A nanobody against the response regulator DivK

The binder covers a surface of DivK where helices, loops and a short stretch of strand meet, with hydrophobic side chains lying among charged ones. The target is the polar-differentiation response regulator DivK from a Candidatus Lokiarchaeota archaeon, and the binder is a nanobody. All structures here are computed, and every outcome is a prediction about their interface, not a measurement.

Target sequence: MEKKVVVIEDDPKNMKLFKAIIQSIQDVKIYGETRGDRGLILIKKVKPDLIILDIRLPKLDGIEICKQLRRLEDFRETPILAVTAFAMKGDKERILKAGFDEYISKPIKVSEFKKKVRYHLKV

Starting nanobody: EVQLQASGGGLVQPGGSLRLSCAASGIIISRAVTSWYRQAPGKQREVVATIDRGGITTYQDSVEGRFTISRDMAKNTVYLQMNSLKPEDTAVYFCNAKFEFFDGLEYWGQGTQVTVSS

Computed backbone of the complex, before any changes:
Amino acid sequence: MEKKVVVIEDDPKNMKLFKAIIQSIQDVKIYGETRGDRGLILIKKVKPDLIILDIRLPKLDGIEICKQLRRLEDFRETPILAVTAFAMKGDKERILKAGFDEYISKPIKVSEFKKKVRYHLKV
Amino acid sequence: EVQLQASGGGLVQPGGSLRLSCAASGIIISRAVTSWYRQAPGKQREVVATIDRGGITTYQDSVEGRFTISRDMAKNTVYLQMNSLKPEDTAVYFCNAKFEFFDGLEYWGQGTQVTVSS
């Protein structure tokens, strides 16, 4: 009953934090990438139970990754969480329209992040 | 350019039936909590029926057993089947989509008039 999470994040401090939080959840395996283009390949290979995408990524941004995934049958229903430093009104709507299920604001609050991950993994 | 297009209202006799439709564009309706509201002249807008993201439905007491909310994922549309209509069901009906995970960001359709009279 091992759940798989893919995190795409180019900031090493944020990636380290996400790994620490997610690894604290029993029976969850985390996969990481730092670039959008490599991240999209990783997601398709792993077929994770949850995807966490920073909006701003090198090569292929998180909005575009989400849009591409939602065109694929395998990922139509997969939970995808956006990570963003800015959650202005227009940003929320843009994130919603791209097909994300929820967003997480920076700076990351550990308990809030863990709660959202557990909710979308159903653990 | 999010739009909720409500339609299907009209004039019916008591005991009659109508089906309201709310077609969504610019959003995926199944990711919202969707509701039908109604507003009679001089009254406050009130919730009539709700279907949540998991498909769980709830109804106002006065319509339970007579109204059914449903959705068609392929058509991105929410329906309200209204049976055994009564004069007190006369109102403008509105659909609403609310995205709980986006701080309650919500969208309203334009109303469709339902009139029940002999």
């Amino acid at each position: 009953m091992e759940k798989k999470v893919v995190v795409i994040e180019d900031d090493p401090k944020n990636m380290k934090l996400f790994k620490a939080i997610i690894q604290s959840i029993q029976d969850v395996k985390i996969y990481g990438e730092t670039r959008g283009d490599r991240g999209l390949i990783l997601i398709k290979k792993v077929k994770p139970d949850l995807i966490i995408l920073d909006i701003r990524l090198p090569k292929l941004d998180g909005i575009e990754i989400c849009k591409q995934l939602r065109r694929l049958e395998d990922f139509r229903e997969t939970p995808i969480l956006a990570v963003t430093a800015f959650a202005m009104k227009g940003d929320k709507e843009r994130i919603l329209k791209a097909g994300f299920d929820e967003y997480i604001s920076k700076p990351i609050k550990v308990s809030e992040f863990k709660k959202k991950v557990r909710y979308h993994l159903k653990v | 350019e999010v739009q909720l297009q409500a339609s299907g209202g009209g004039l019916v006799q008591p005991g009659g039936s109508l089906r309201l439709s709310c077609a969504a564009s610019g959003i995926i309706i199944s990711r919202a909590v969707t509701s039908w509201y109604r507003q009679a002249p001089g009254k406050q807008r009130e919730v009539v029926a709700t279907i949540d993201r998991g498909g769980i439905t709830t109804y106002q007491d006065s319509v339970e057993g007579r109204f059914t909310i449903s959705r068609d994922m392929a058509k991105n549309t929410v329906y309200l089947q209204m049976n055994s209509l009564k004069p007190e069901d006369t109102a403008v009906y509105f659909c609403n989509a609310k995205f709980e995970f986006f701080d309650g960001l919500e969208y309203w359709g334009q109303g469709t008039q339902v009139t029940v009279s002999s």

Numbering runs sequentially along each chain, not by an antibody scheme. Every change is made in the binder, on the best design so far, called the baseline.

The first trial, F102Q in CDR3, is predicted to impair binding severely. The binder's Phe102 rests against the target's Ile95, Leu96 and Phe100 through Tyr103. With glutamine there is no reliable pose, probably because a polar amide suits this largely hydrophobic site poorly.

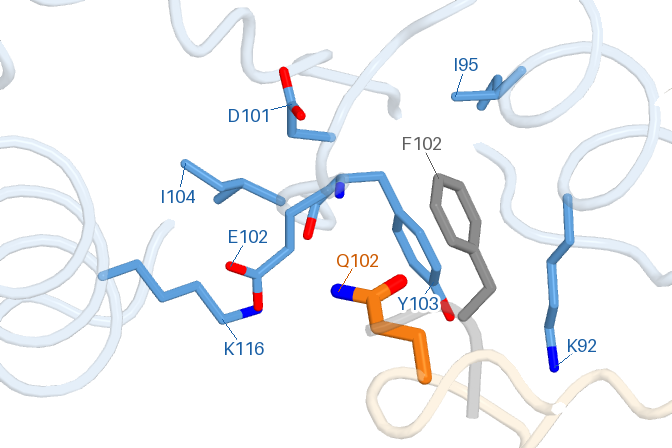
F102Q laid onto the earlier design's pose, with the old side chain gray, the new one orange and target residues, including Ile95 and Tyr103, blue. Dashes in these pictures mark polar contacts in a single prediction; a bond that most other predictions lack is treated as absent in the text.

With E100K, also in CDR3, the modelled interface is essentially unchanged. Neither side chain holds a lasting contact with the target, which may be why reversing the charge matters so little. The baseline stays.

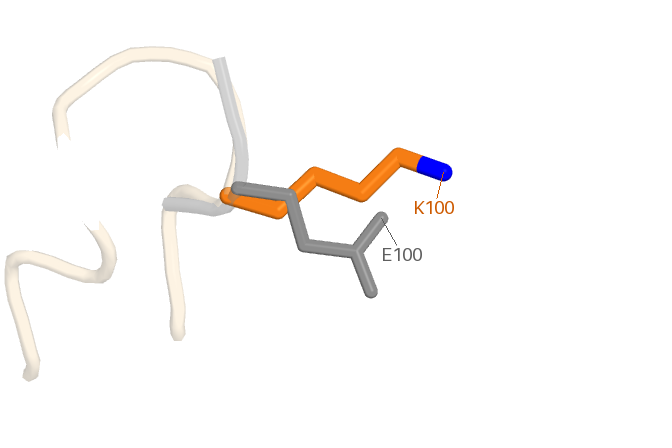
E100K, with no target residue near enough to be drawn.

Next comes F102M, and the modelled interface deteriorates sharply. Methionine is hydrophobic, yet the phenylalanine's packing again gives way to an uncertain pose. The site seems to need a flat, rigid ring as well as a nonpolar surface.

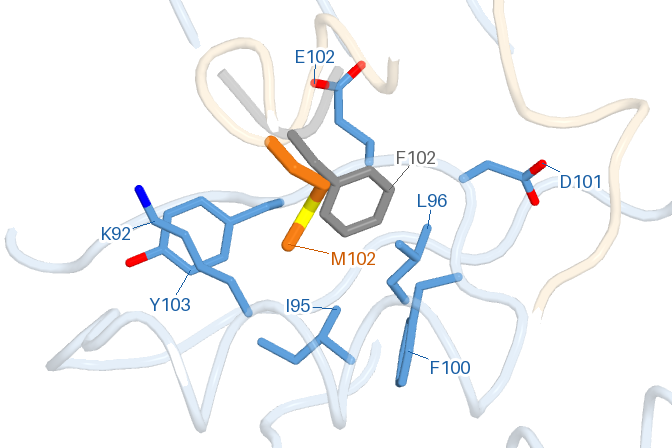
F102M beside the target's Ile95, Leu96 and Tyr103.

F102W is predicted to impair binding. Tryptophan keeps the old contacts, reaches the target's Lys92 and forms a hydrogen bond to the backbone of its Asp101. Added contacts do not explain a loss, but the larger ring may fit less comfortably. Phenylalanine stays.

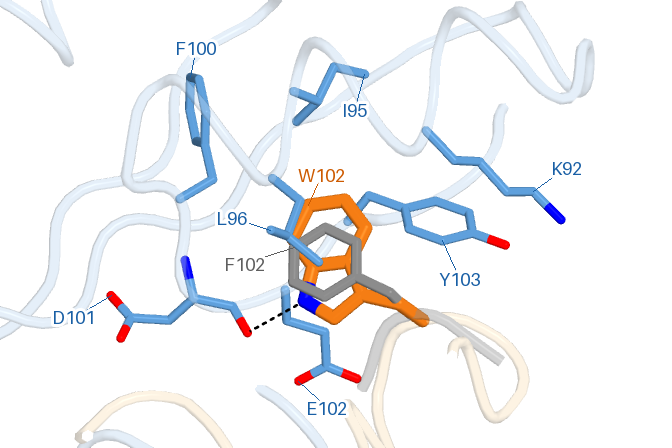
W in place of F at position 102 (F102W), near the target's Lys92, Leu96 and Asp101.

With I28W in CDR1, the modelled interface improves. Isoleucine has no stable contact, whereas tryptophan lies against the target's Arg70 and Gly99. Aromatic rings pack well on arginine and on the backbone that glycine leaves exposed. This apparently outweighs CDR3 losing its contacts with the target's His120 and, through binder Asp103, Tyr103. I28W joins the baseline.

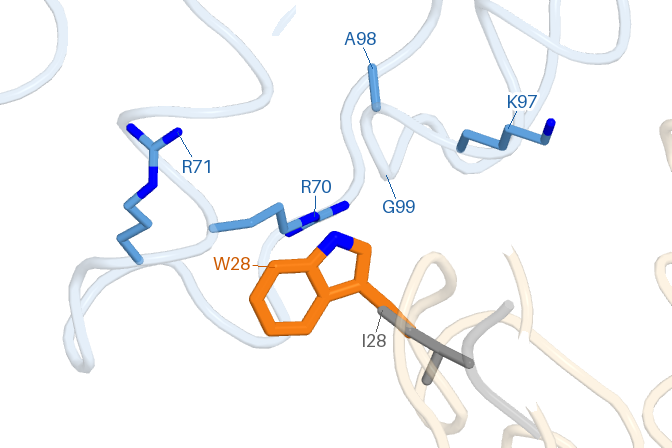
I28W next to the target's Arg70 and Gly99.

F101R in CDR3 is predicted to impair binding. Like phenylalanine, arginine packs against the target's Glu102 and Tyr119, and it adds a salt bridge to the first and a hydrogen bond to the second. These bonds may not repay the cost of stripping water from charged groups.

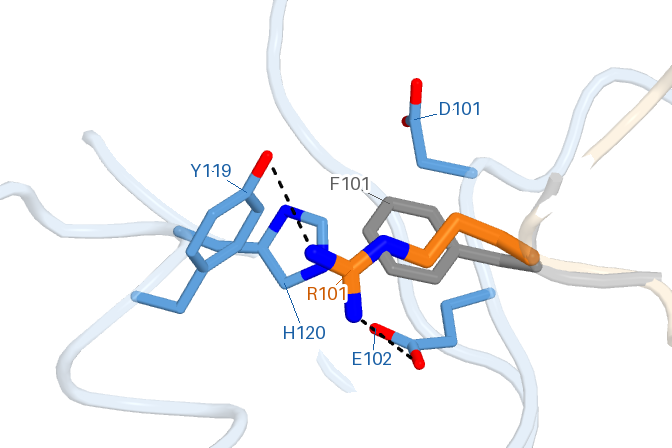
F101R near the target's Glu102 and Tyr119.

The modelled interface improves with L105I, in CDR3. Leucine touches the target's Glu93 and Leu96, while isoleucine touches only Leu96. The contacts offer no clear reason, though branching near the backbone might steady the loop. The change is carried forward.

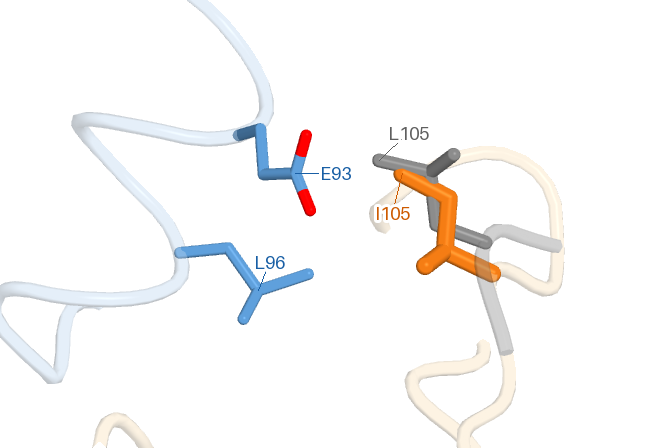
L105I beside the target's Glu93 and Leu96.

The next trial pairs R53K in CDR2 with F101R, and the modelled interface deteriorates. The binder's Arg53 has a salt bridge to the target's Asp101, but lysine only grazes its Tyr119. The binder's Arg101 makes the same bonds as before but misses the target's His120, which Phe101 reaches in the current baseline. This trial cannot apportion the blame.

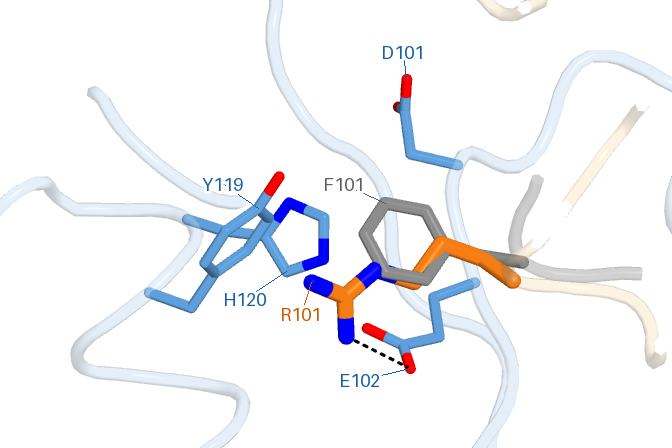
F101R with the target's Glu102, Tyr119 and His120.

F101R alone, on this baseline, is again predicted to impair binding. Arginine bonds to the target's Glu102 and Tyr119 and misses His120, while the binder's Ser30 loses its hydrogen bond to the backbone of target Arg76. The previous loss therefore need not have involved R53K.

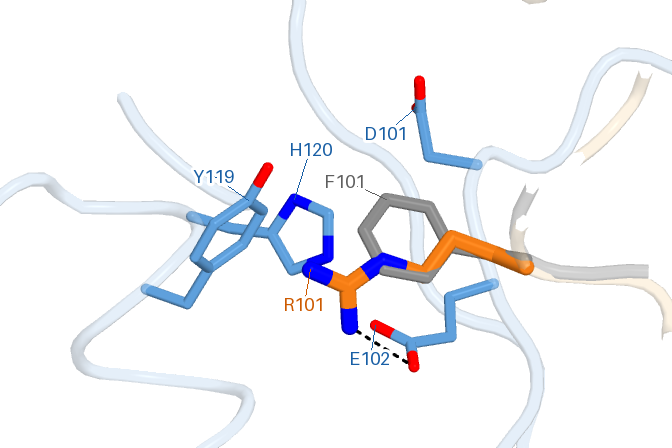
F101R among the target's Asp101, Glu102, Tyr119 and His120.

With W28E, the modelled interface deteriorates. Tryptophan's packing on the target's Arg70, Arg71 and Gly99 is traded for a salt bridge to its Arg76, and the binder's Ser30 and Arg53 lose their bonds to the target. Covering this patch seems worth more than pairing with a nearby charge.

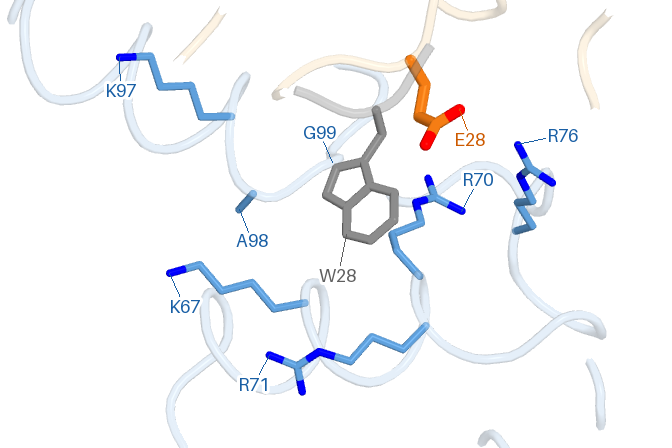
W28E near the target's Arg70, Arg71 and Arg76.

Together, F101V and Y107W in CDR3 are predicted to impair binding greatly. Valine keeps contact with the target's Glu102 but not its Tyr119 or His120. Tryptophan packs on the target's Glu93 and Leu96 but lacks tyrosine's hydrogen bond to Glu93. The binder's Ser30 and Arg31 also lose contacts, and neither change can be singled out.

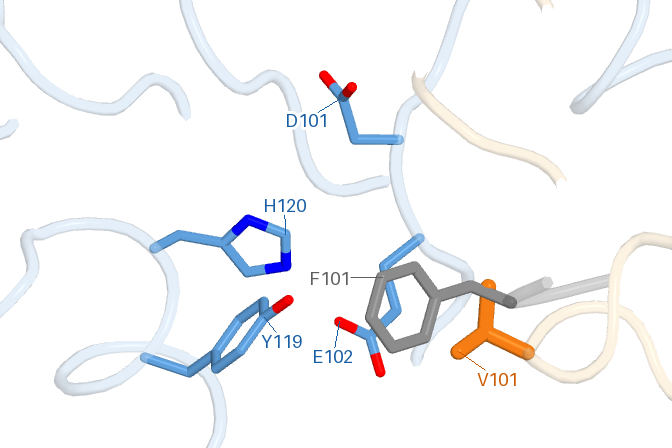
F101V with the target's Glu102, Tyr119 and His120.

The modelled interface deteriorates with F101Q. Glutamine touches the target's Glu102 and hydrogen bonds to the backbone of its Asp101, but leaves Tyr119 and His120. The binder's Ser30 and Arg53 lose their bonds too. As with arginine, a long polar side chain appears to suit this position poorly.

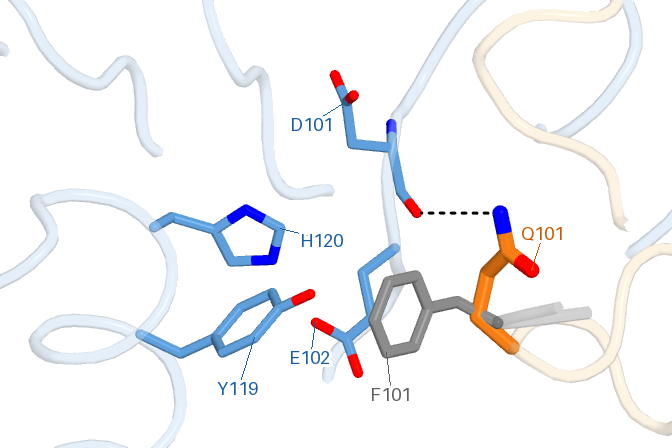
F101Q beside the target's Asp101, Glu102 and Tyr119.

D52K and R53K, made together in CDR2, are predicted to improve binding. The binder's position 52 has no lasting contact before or after, Lys53 keeps the salt bridge to the target's Asp101, and the binder's Ser30 gains packing on target Arg76. A more positive loop near an acidic residue may help, but neither change is tested alone. Both enter the baseline.

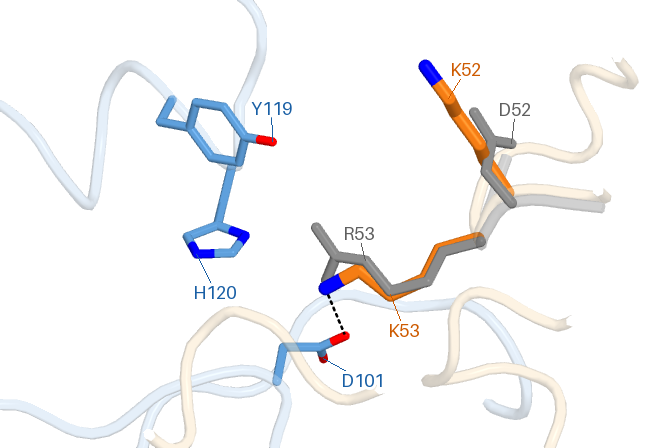
D52K and R53K with the target's Asp101, Tyr119 and His120.

With S30E in CDR1, the modelled interface deteriorates badly. Serine sits against the target's Arg76 and hydrogen bonds to its backbone. Glutamate forms a salt bridge to that arginine instead, and the backbone bond passes to the binder's Arg31. A small side chain probably allows a closer approach.

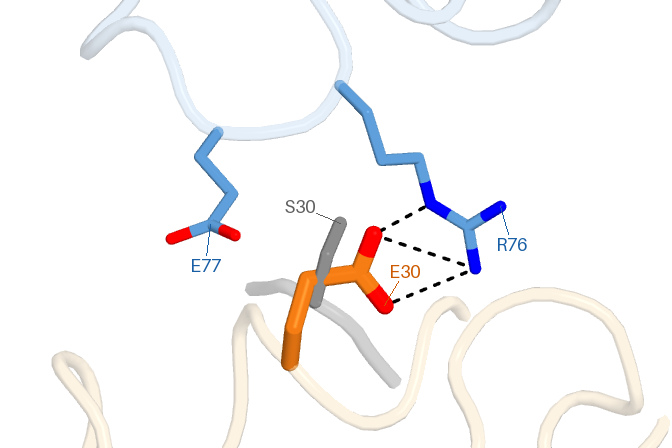
S30E next to the target's Arg76 and Glu77.

R31K, next door, is predicted to impair binding. Both side chains form a salt bridge with the target's Asp101 and lie near the like charge of its Arg70. Lysine bonds to the backbone of target Arg76 but loses the packing on Arg70, Glu77 and Gly99, and the binder's Trp28 and Ser30 lose contacts too. Arginine's broad, flat tip seems to matter beyond its charge.

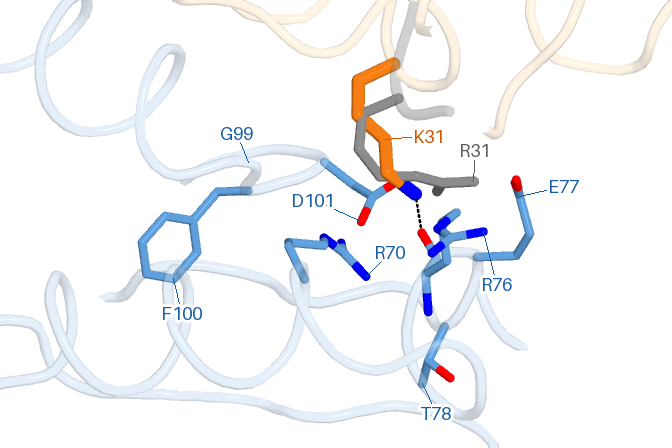
R31K among the target's Arg70, Arg76, Glu77 and Asp101.

Combining W28F and F101G leaves the modelled interface about as good as the baseline. The binder's Phe28 still covers the target's Arg70 and Gly99 and adds Ala98, but loses Arg71 and tryptophan's hydrogen bond to the backbone of Lys97. The binder's Gly101 merely brushes the target's Asp101 to Tyr103. The effects could offset each other, but a ring at 101 is evidently not indispensable. The baseline stays.

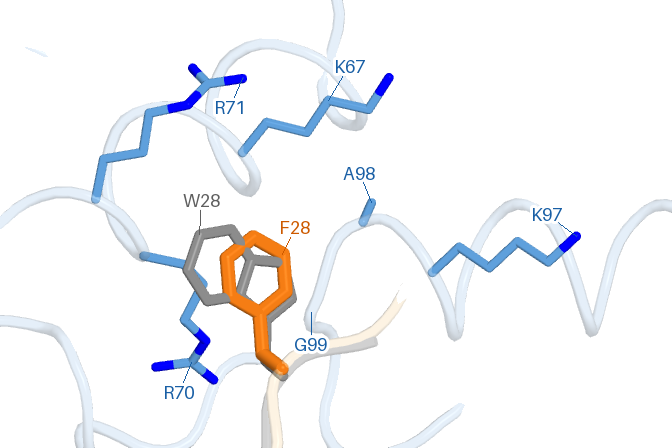
W28F near the target's Arg70, Ala98 and Gly99.

The best design overall carries I28W, D52K, R53K and L105I. Its interface is modelled with confidence and is greatly improved over the start.

Final nanobody: EVQLQASGGGLVQPGGSLRLSCAASGIWISRAVTSWYRQAPGKQREVVATIKKGGITTYQDSVEGRFTISRDMAKNTVYLQMNSLKPEDTAVYFCNAKFEFFDGIEYWGQGTQVTVSS

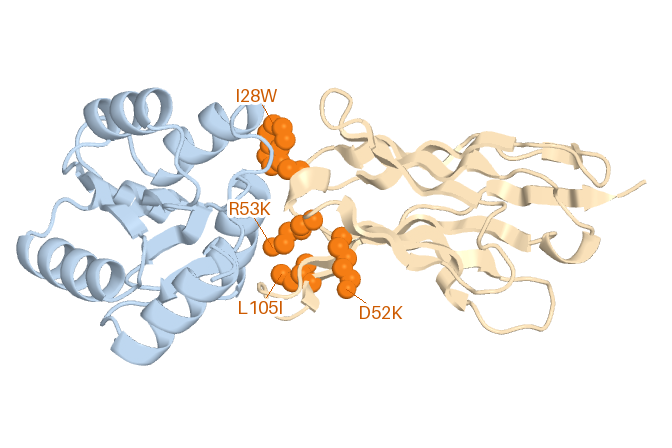
The final complex, with the target pale blue, the binder pale orange and side chains that differ from the start as orange spheres.

The predictions favor, above all, phenylalanine at binder position 102, against the target's Ile95, Leu96 and neighboring strand, where glutamine, methionine and tryptophan all fare worse. In CDR1 they favor an aromatic ring at 28 over the target's Arg70 and Gly99, a small serine at 30 against its Arg76, and arginine at 31 paired with its Asp101. They also favor lysines at binder positions 52 and 53 as a pair, and isoleucine at 105 on the target's Leu96. Phenylalanine serves at binder position 101, though glycine is tolerated alongside Phe28. They disfavor glutamate at binder positions 28 and 30, arginine or glutamine at 101, and F101V combined with Y107W. On this modelled surface, a new salt bridge or hydrogen bond is a poor reason to give up a side chain that already fits.